# Substitutions in a minibinder against a VapC family toxin

The target was a type II toxin-antitoxin system VapC family toxin from Acidobacteriota.

Target sequence: MRVLLDAVAFLFAIENPDRLSRTARAMMREPANQRELSVVSLAEFAMKNAAGKLNLSREDALEALRRLQVSLVPYAEAHVLQLMTLPVHHRDPFDRMLIAQALAEDVPVMTCDKEFRKYKGLEVIW

Starting binder sequence: SKEREEEYKKAFARFVIELLAKSPEAFKEFMRALRDGDKEKARRIYRKFSKEPGLLFYFYLFLQ

The two are predicted to dock like this:
């Protein structure tokens, strides 16, 4: 089963796994699952690092991907085309890009953010 | 035409991907400007980061 982690779910998995839901923790442990992190989330980490709001180097993030067996996935033109049709429920551009990617790929998103549930066709795991 | 519209959509998509990679902060501001209808700000950001400065603004005007 493919699942796309949002940025916060990935950070919880690194720093504070107890803050993941029981379902999210089970998804992280199951070898048959394909756990994915978008390059959109890496870009968000880089921005927050530069602003002093996060302390997660690029190297630490890449090592965490390997340790947690999470694949880094690119952002493609098809994802941007999906974004162009996305209803306006969120204000955060990084969240909007992630939602569009998940919809275009027909992949659930692991997130504790209940605003994600407002998007028709988006499966949310938490 | 429909072919030209598809070409503009693809050019816009490439710009968004490149902008995110080059400057996530500029990406954030660009997407907010589009959301808010702030055409001047969106054009300024596009012009600063785009290799094709004229195309995005036409696409933005007709994408709505």
């Amino acid at each position: 089963m493919r699942v796309l982690l949002d940025a916060v779910a990935f950070l919880f998995a690194i720093e504070n796994p107890d803050r993941l839901s029981r379902t999210a923790r089970a998804m992280m442990r199951e070898p048959a699952n394909q756990r994915e992190l978008s390059v959109v989330s890496l870009a968000e980490f880089a921005m927050k690092n530069a602003a002093g709001k996060l302390n997660l180097s690029r190297e630490d993030a890449l090592e965490a991907l390997r340790r947690l067996q999470v694949s880094l996935v690119p952002y493609a033109e098809a994802h941007v085309l999906q974004l162009m049709t996305l209803p306006v429920h969120h204000r955060d551009p990084f969240d909007r890009m992630l939602i569009a990617q998940a919809l275009a790929e027909d992949v659930p998103v692991m997130t504790c953010d209940k605003e994600f549930r407002k998007y028709k066709g988006l499966e949310v795991i938490w | 035409s429909k072919e030209r519209e598809e070409e503009y959509k693809k050019a816009f998509a490439r710009f968004v991907i490149e902008l995110l990679a080059k400057s996530p902060e500029a990406f954030k501001e660009f997407m907010r400007a589009l959301r808010d209808g702030d055409k001047e700000k969106a054009r300024r950001i596009y012009r600063k980061f785009s290799k094709e400065p004229g195309l995005l603004f036409y696409f933005y005007l007709f994408l709505q």

Every structure and outcome here was computed, and none was measured.

## Candidate 1: P24V and K28Q

With P24V and K28Q in helix 2, the candidate ranked lower than the starting design, which remained the parent sequence. Binder P24 had rested against target A43, M47 and F94, and binder K28 had lain along target M47, P93 and F94. The variant could not be placed reliably, so its contacts were unknown. Losing the compact proline ring or the long aliphatic stem of lysine may have spoiled the fit to this nonpolar patch.

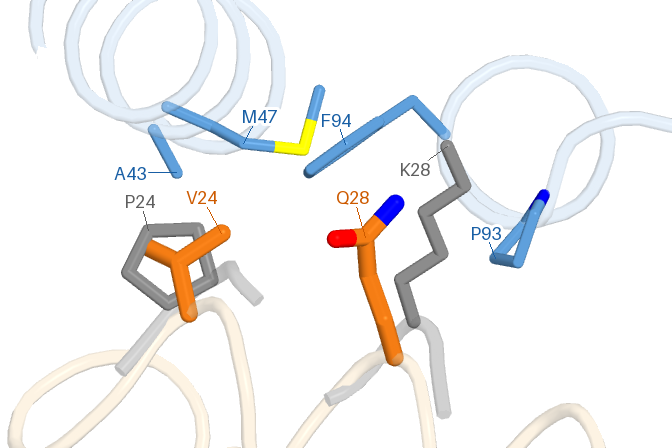
P24V and K28Q beside target A43, M47, P93 and F94, with old side chains in gray, new ones in orange and target residues in blue. Throughout, dashed lines are the polar contacts of just the one model drawn; only those that persist from model to model count as bonds in the text.

## Candidate 2: F27M

F27M, also in helix 2, scored above the parent sequence and was carried forward. The phenylalanine had touched target P93, F94 and M97, whereas the methionine reached only M97, and binder L20 lost touch with target F94 and M97. A flexible side chain may have settled more easily than a rigid ring, but the contacts alone did not explain the gain.

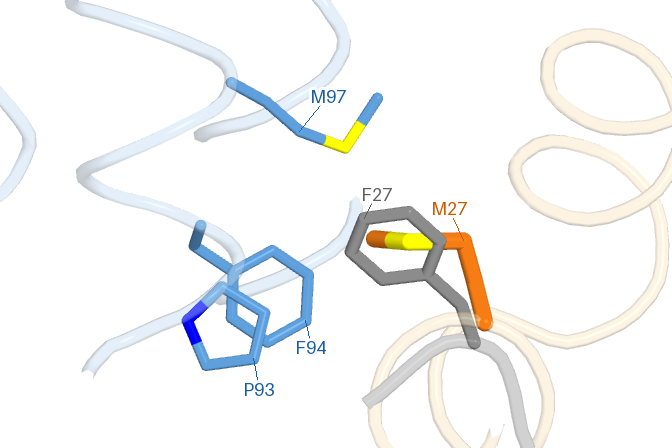
F27M with target P93, F94 and M97.

## Candidate 3: I17V and R35L

The modelled interaction got stronger with I17V and R35L, and both entered the parent sequence. In helix 1, the smaller valine kept target A76 and E77 but gave up Y75 and V80. In helix 2, the arginine had hydrogen-bonded to the backbone of target R91 while sitting near its positive charge. Leucine made a backbone hydrogen bond to the same residue and nestled against target V88, R91 and R96.

New contacts also joined binder A13 to target L81, binder L20 to target Y75, and binder K28 to target P93. Trading charge repulsion for nonpolar contact was a plausible cause, although neither substitution was tested alone.

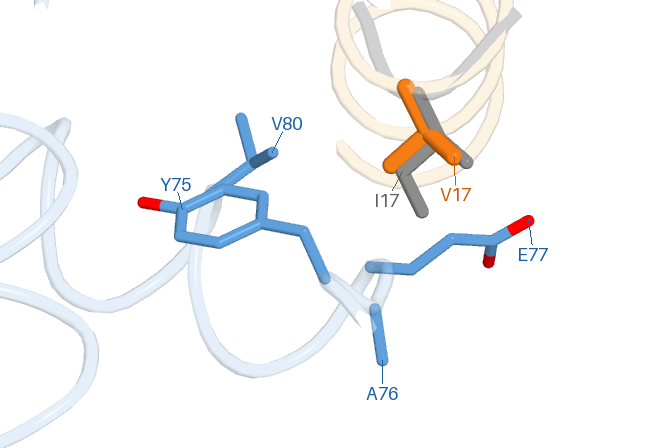
I17V with target Y75, A76, E77 and V80.

## Candidate 4: K48E, Y58I and Q64N

Combining K48E, Y58I and Q64N left the ranking about level, and the parent sequence was retained. These binder positions lay in helix 3, helix 4 and the terminal loop, respectively. None held a lasting contact with the target before or after, which probably explained why even a charge reversal mattered so little.

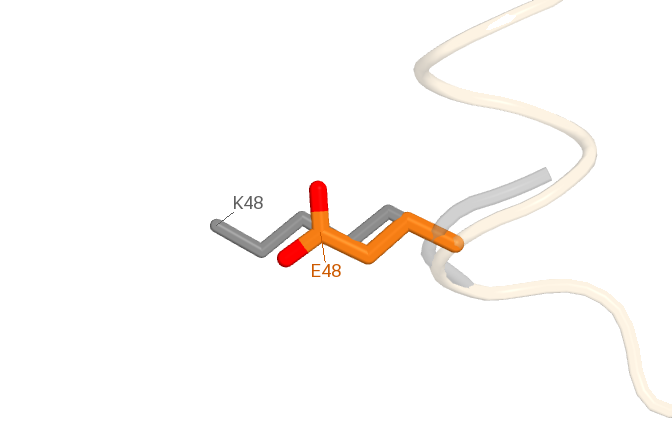
K48E, with no target residue near enough to draw.

## Candidate 5: V16L, M27F and K28A

The candidate carrying V16L, M27F and K28A scored far below the parent sequence and was dropped. Leucine at binder position 16 touched target V80, as valine had. Binder M27 by now reached target F94 and M97, and restoring phenylalanine added P93. Alanine at binder position 28 kept target F94 but fell short of M47 and P93.

Along helix 1, L20 regained target M97, but A13 lost target L81 and V17 lost target A76 and E77. The shortened side chain at 28 or a disturbed helix 1 could have contributed, as could undoing F27M.

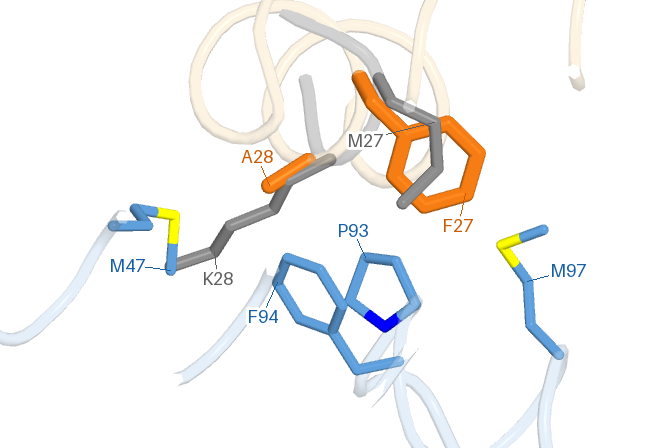
M27F and K28A with target M47, P93, F94 and M97.

## Candidate 6: A13H, E25M and L35D

A13H, E25M and L35D together ranked far lower and were not kept. In the parent sequence, binder A13 had fitted against target E77, V80 and L81, binder E25 against target M47, and binder L35 against target V88, R91 and R96. No dependable arrangement of the new complex emerged. Histidine may have crowded the alanine's site, and aspartate, though opposite in charge to the target's arginines, lacked leucine's nonpolar surface.

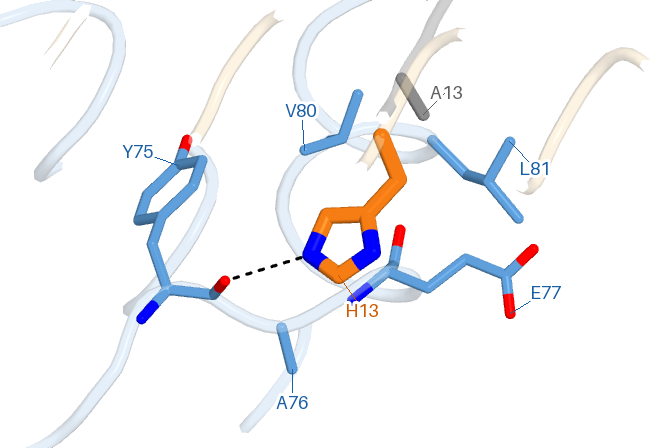
A13H with target Y75, A76, E77, V80 and L81.

## Candidate 7: R32T, L34V and F49Y

With R32T, L34V and F49Y, the candidate ranked higher and became the parent sequence. Binder R32, in helix 2, had leaned on target P93, which the threonine only grazed. Position 34 in the same helix and position 49 in helix 3 made no persistent target contact in either form. Removing a positive charge in the neighborhood of target R91 might have helped, as might altered packing within the binder, but the contacts offered no clear explanation.

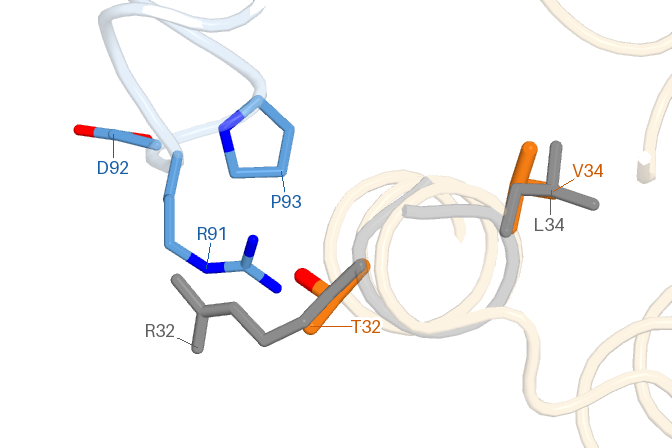
R32T and L34V with target R91, D92 and P93.

## Candidate 8: K28T, D36E and F62V

The modelled interaction got much weaker with K28T, D36E and F62V, so the parent sequence stood. Binder K28 had spanned target M47, P93 and F94, binder D36 had formed a salt bridge with target R91, and binder F62, in helix 4, had touched target M84. The variant's placement was too uncertain to read new contacts. A short, branched threonine probably could not cover the lysine's patch, and the longer glutamate may have misaligned the salt bridge.

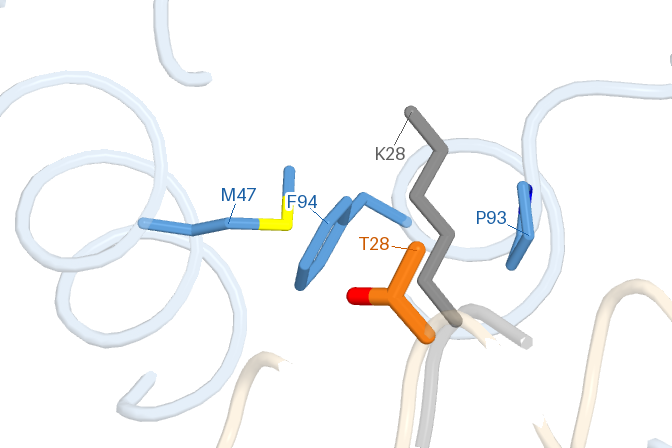
K28T with target M47, P93 and F94.

## Candidate 9: F62H

On its own, F62H scored about the same as the parent sequence and was not adopted. The phenylalanine's contact with target M84 disappeared, and histidine found no stable partner on the target. This suggested that the contact from helix 4 contributed little, perhaps because binder K9 and F12 already covered that methionine.

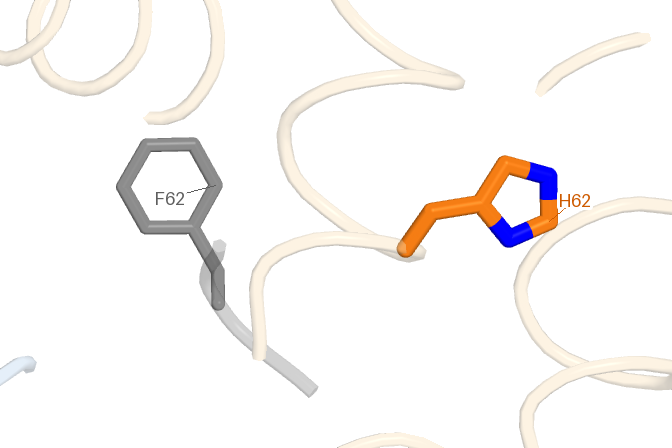
F62H, with the old binder overlaid on the new pose and no target residue near enough to draw.

## Candidate 10: F12V, R14K and T32W

F12V, R14K and T32W put the candidate far below the parent sequence, and it was set aside. Binder F12, in helix 1, had bridged target V80 and M84, while valine reached only M84. Lysine at 14 lay against target E77, which arginine had only brushed, and tryptophan at 32 met target R91 and P93, where threonine had hardly made contact. Added contacts thus did not guarantee a better result. The lost aromatic cover over target V80 or the tryptophan's bulk may have been responsible.

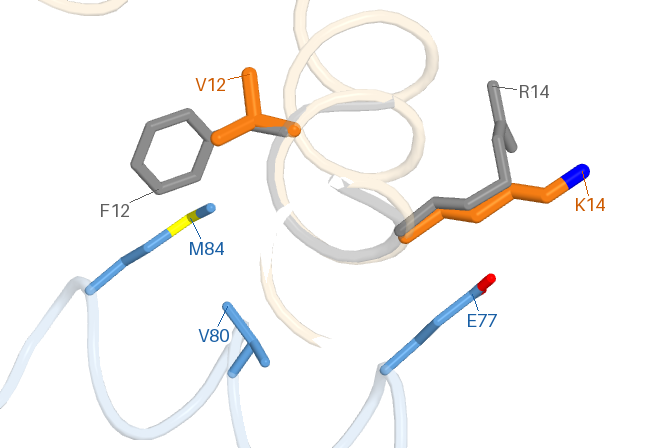
F12V and R14K with target E77, V80 and M84.

## Candidate 11: F62S

The ranking was essentially unchanged by F62S, and the parent sequence kept its phenylalanine. Like histidine, serine let go of target M84 and made no lasting contact in its place. Since both a polar ring and a small polar side chain were tolerated, binder position 62 appeared peripheral.

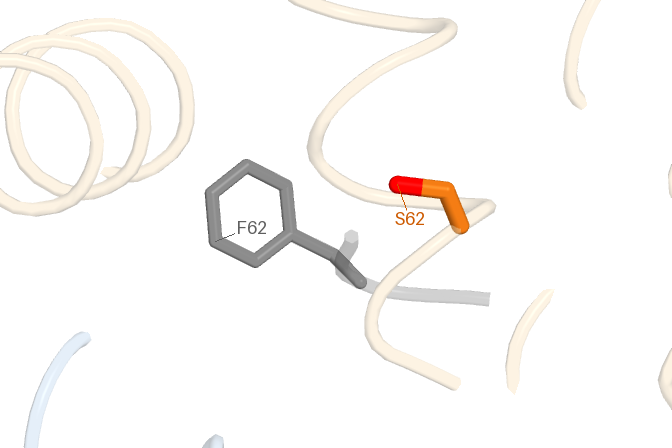
F62S, with the old binder superimposed on the new pose and no target residue within drawing range.

## Candidate 12: A13W, L20A and L35D

A candidate with A13W, L20A and L35D ranked far lower and was discarded. The prediction gave no trustworthy position for the binder, leaving only the old contacts as a guide. Tryptophan was probably too large where alanine had met target E77, V80 and L81. Alanine at 20 offered less to target V40, A43 and Y75 than leucine had, and aspartate again removed the leucine beside target V88, R91 and R96. These effects could not be separated.

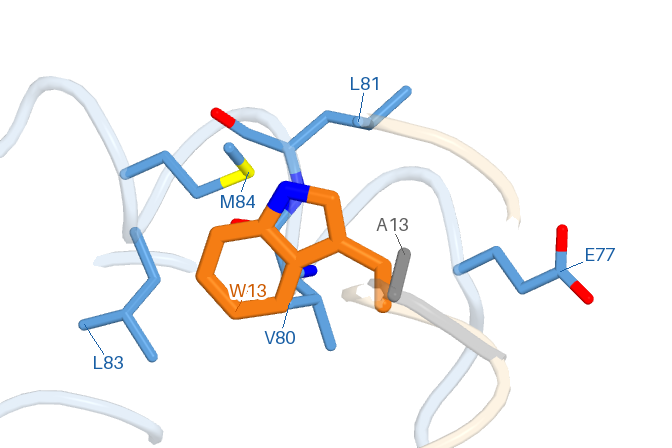
A13W, with the variant overlaid on the earlier design's pose, beside target E77, V80, L81, L83 and M84.

## Candidate 13: A13F

A13F alone made the modelled interaction much weaker and was rejected. Alanine had touched target E77, V80 and L81, whereas the ring touched A76, E77 and V80. Its neighbors in helix 1 changed too: binder K9 moved from target M84 to L81, and binder V17 lost target A76 and E77. The likely reading was that a small side chain let the binder and target helices sit close, and a bulky one displaced them.

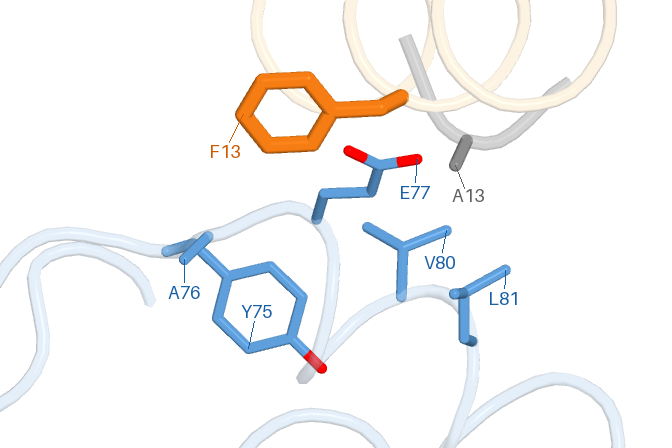
A13F with target Y75, A76, E77, V80 and L81.

## Candidate 14: K28R and E40K

K28R with E40K scored on a par with the parent sequence, and neither was carried forward. Arginine preserved the lysine's contacts with target M47, P93 and F94, consistent with a need for a long side chain with an aliphatic stem. Binder position 40, in helix 3, had no regular contact with the target with either charge.

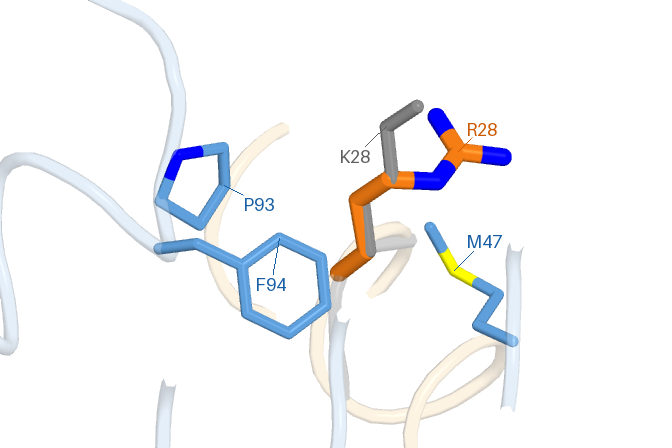
K28R with target M47, P93 and F94.

## Candidate 15: A13F and F62L

Paired with F62L, A13F again scored far below the parent sequence, which stayed in place. The ring at 13 exchanged target L81 for A76, binder K9 and V17 changed contacts as before, and binder E6 came near the like charge of target E77. Leucine at 62 did not maintain the contact with target M84. Because A13F had been costly alone and position 62 had tolerated other single substitutions, A13F was the probable cause.

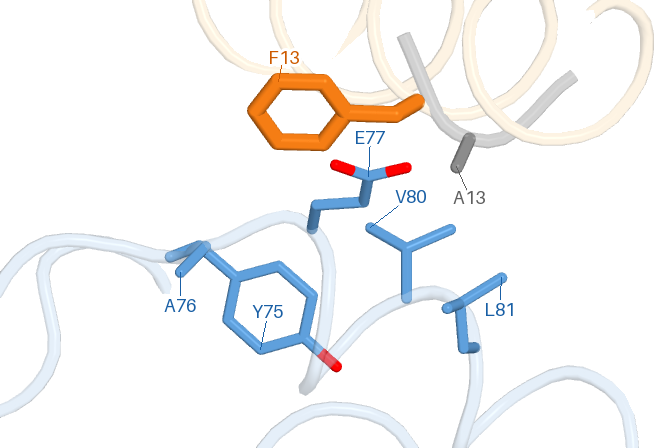
A13F beside target Y75, A76, E77, V80 and L81.

## Candidate 16: K9W and D36E

With K9W and D36E, the candidate ranked far lower and was not retained. Tryptophan touched target M84, as lysine had, but further along helix 1, V17 lost target E77 and L20 lost target Y75. Glutamate at 36 scarcely reached target R91, where aspartate had made a salt bridge. Both candidates containing D36E fared poorly, hinting that the bridge's geometry mattered, but the tryptophan could equally have unseated helix 1.

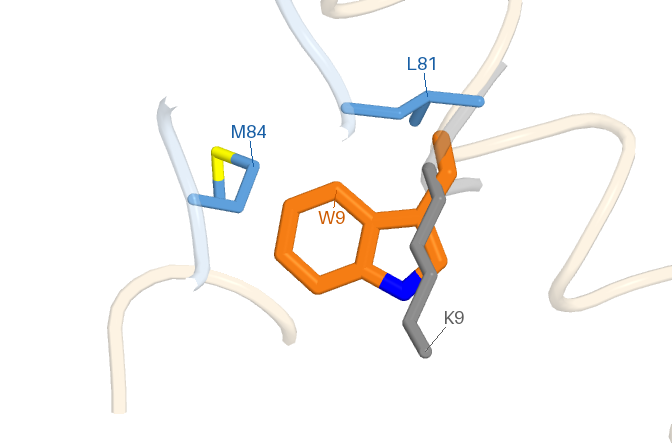
K9W with target L81 and M84.

## The final design

Candidate 7 was the best overall, carrying I17V, F27M, R32T, L34V, R35L and F49Y. It ranked far higher than the starting design, and its interface was predicted with confidence.

Final sequence: SKEREEEYKKAFARFVVELLAKSPEAMKEFMTAVLDGDKEKARRIYRKYSKEPGLLFYFYLFLQ

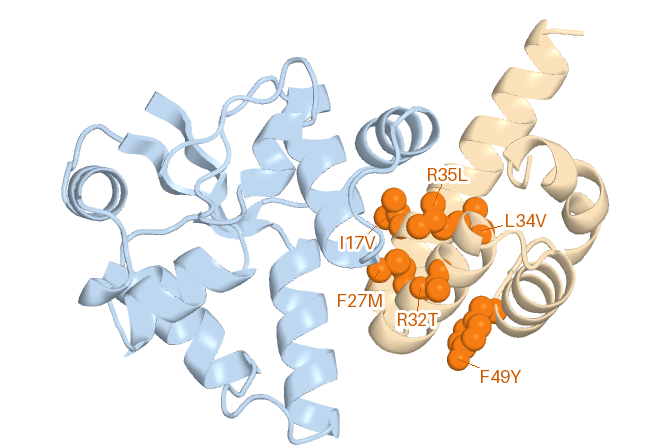
The whole final complex, with the target in pale blue, the binder in pale orange and the side chains that differ from the start as orange spheres.

## What this target wants from a binder

The predictions favored a largely nonpolar interface carried by binder helices 1 and 2. In helix 1, the clearest preference was for a small residue, alanine, at 13, against target E77, V80 and L81. Around it, binder K9, F12 and V16 covered the patch formed by target V80 and M84, binder V17 met target A76 and E77, and binder L20 reached target V40, A43 and Y75.

In helix 2, the predictions favored methionine over phenylalanine at 27, and a long lysine or arginine at 28 across target M47, P93 and F94. Binder P24 sat against target A43 and F94, and binder M31, never varied, against target L83 and P93. Near target R91, the favored design had leucine at 35 and a salt-bridging aspartate at 36, although the evidence at 24, 28, 35 and 36 came only from combined substitutions.

The main thing to avoid was bulk at binder position 13. Less certainly, the predictions argued against shortening the side chains at 12, 20 and 28, placing a charge at 35, lengthening the acid at 36, or introducing tryptophan at 9 or 32. Binder positions 40, 48, 58, 62 and 64 accepted substitutions with little predicted effect.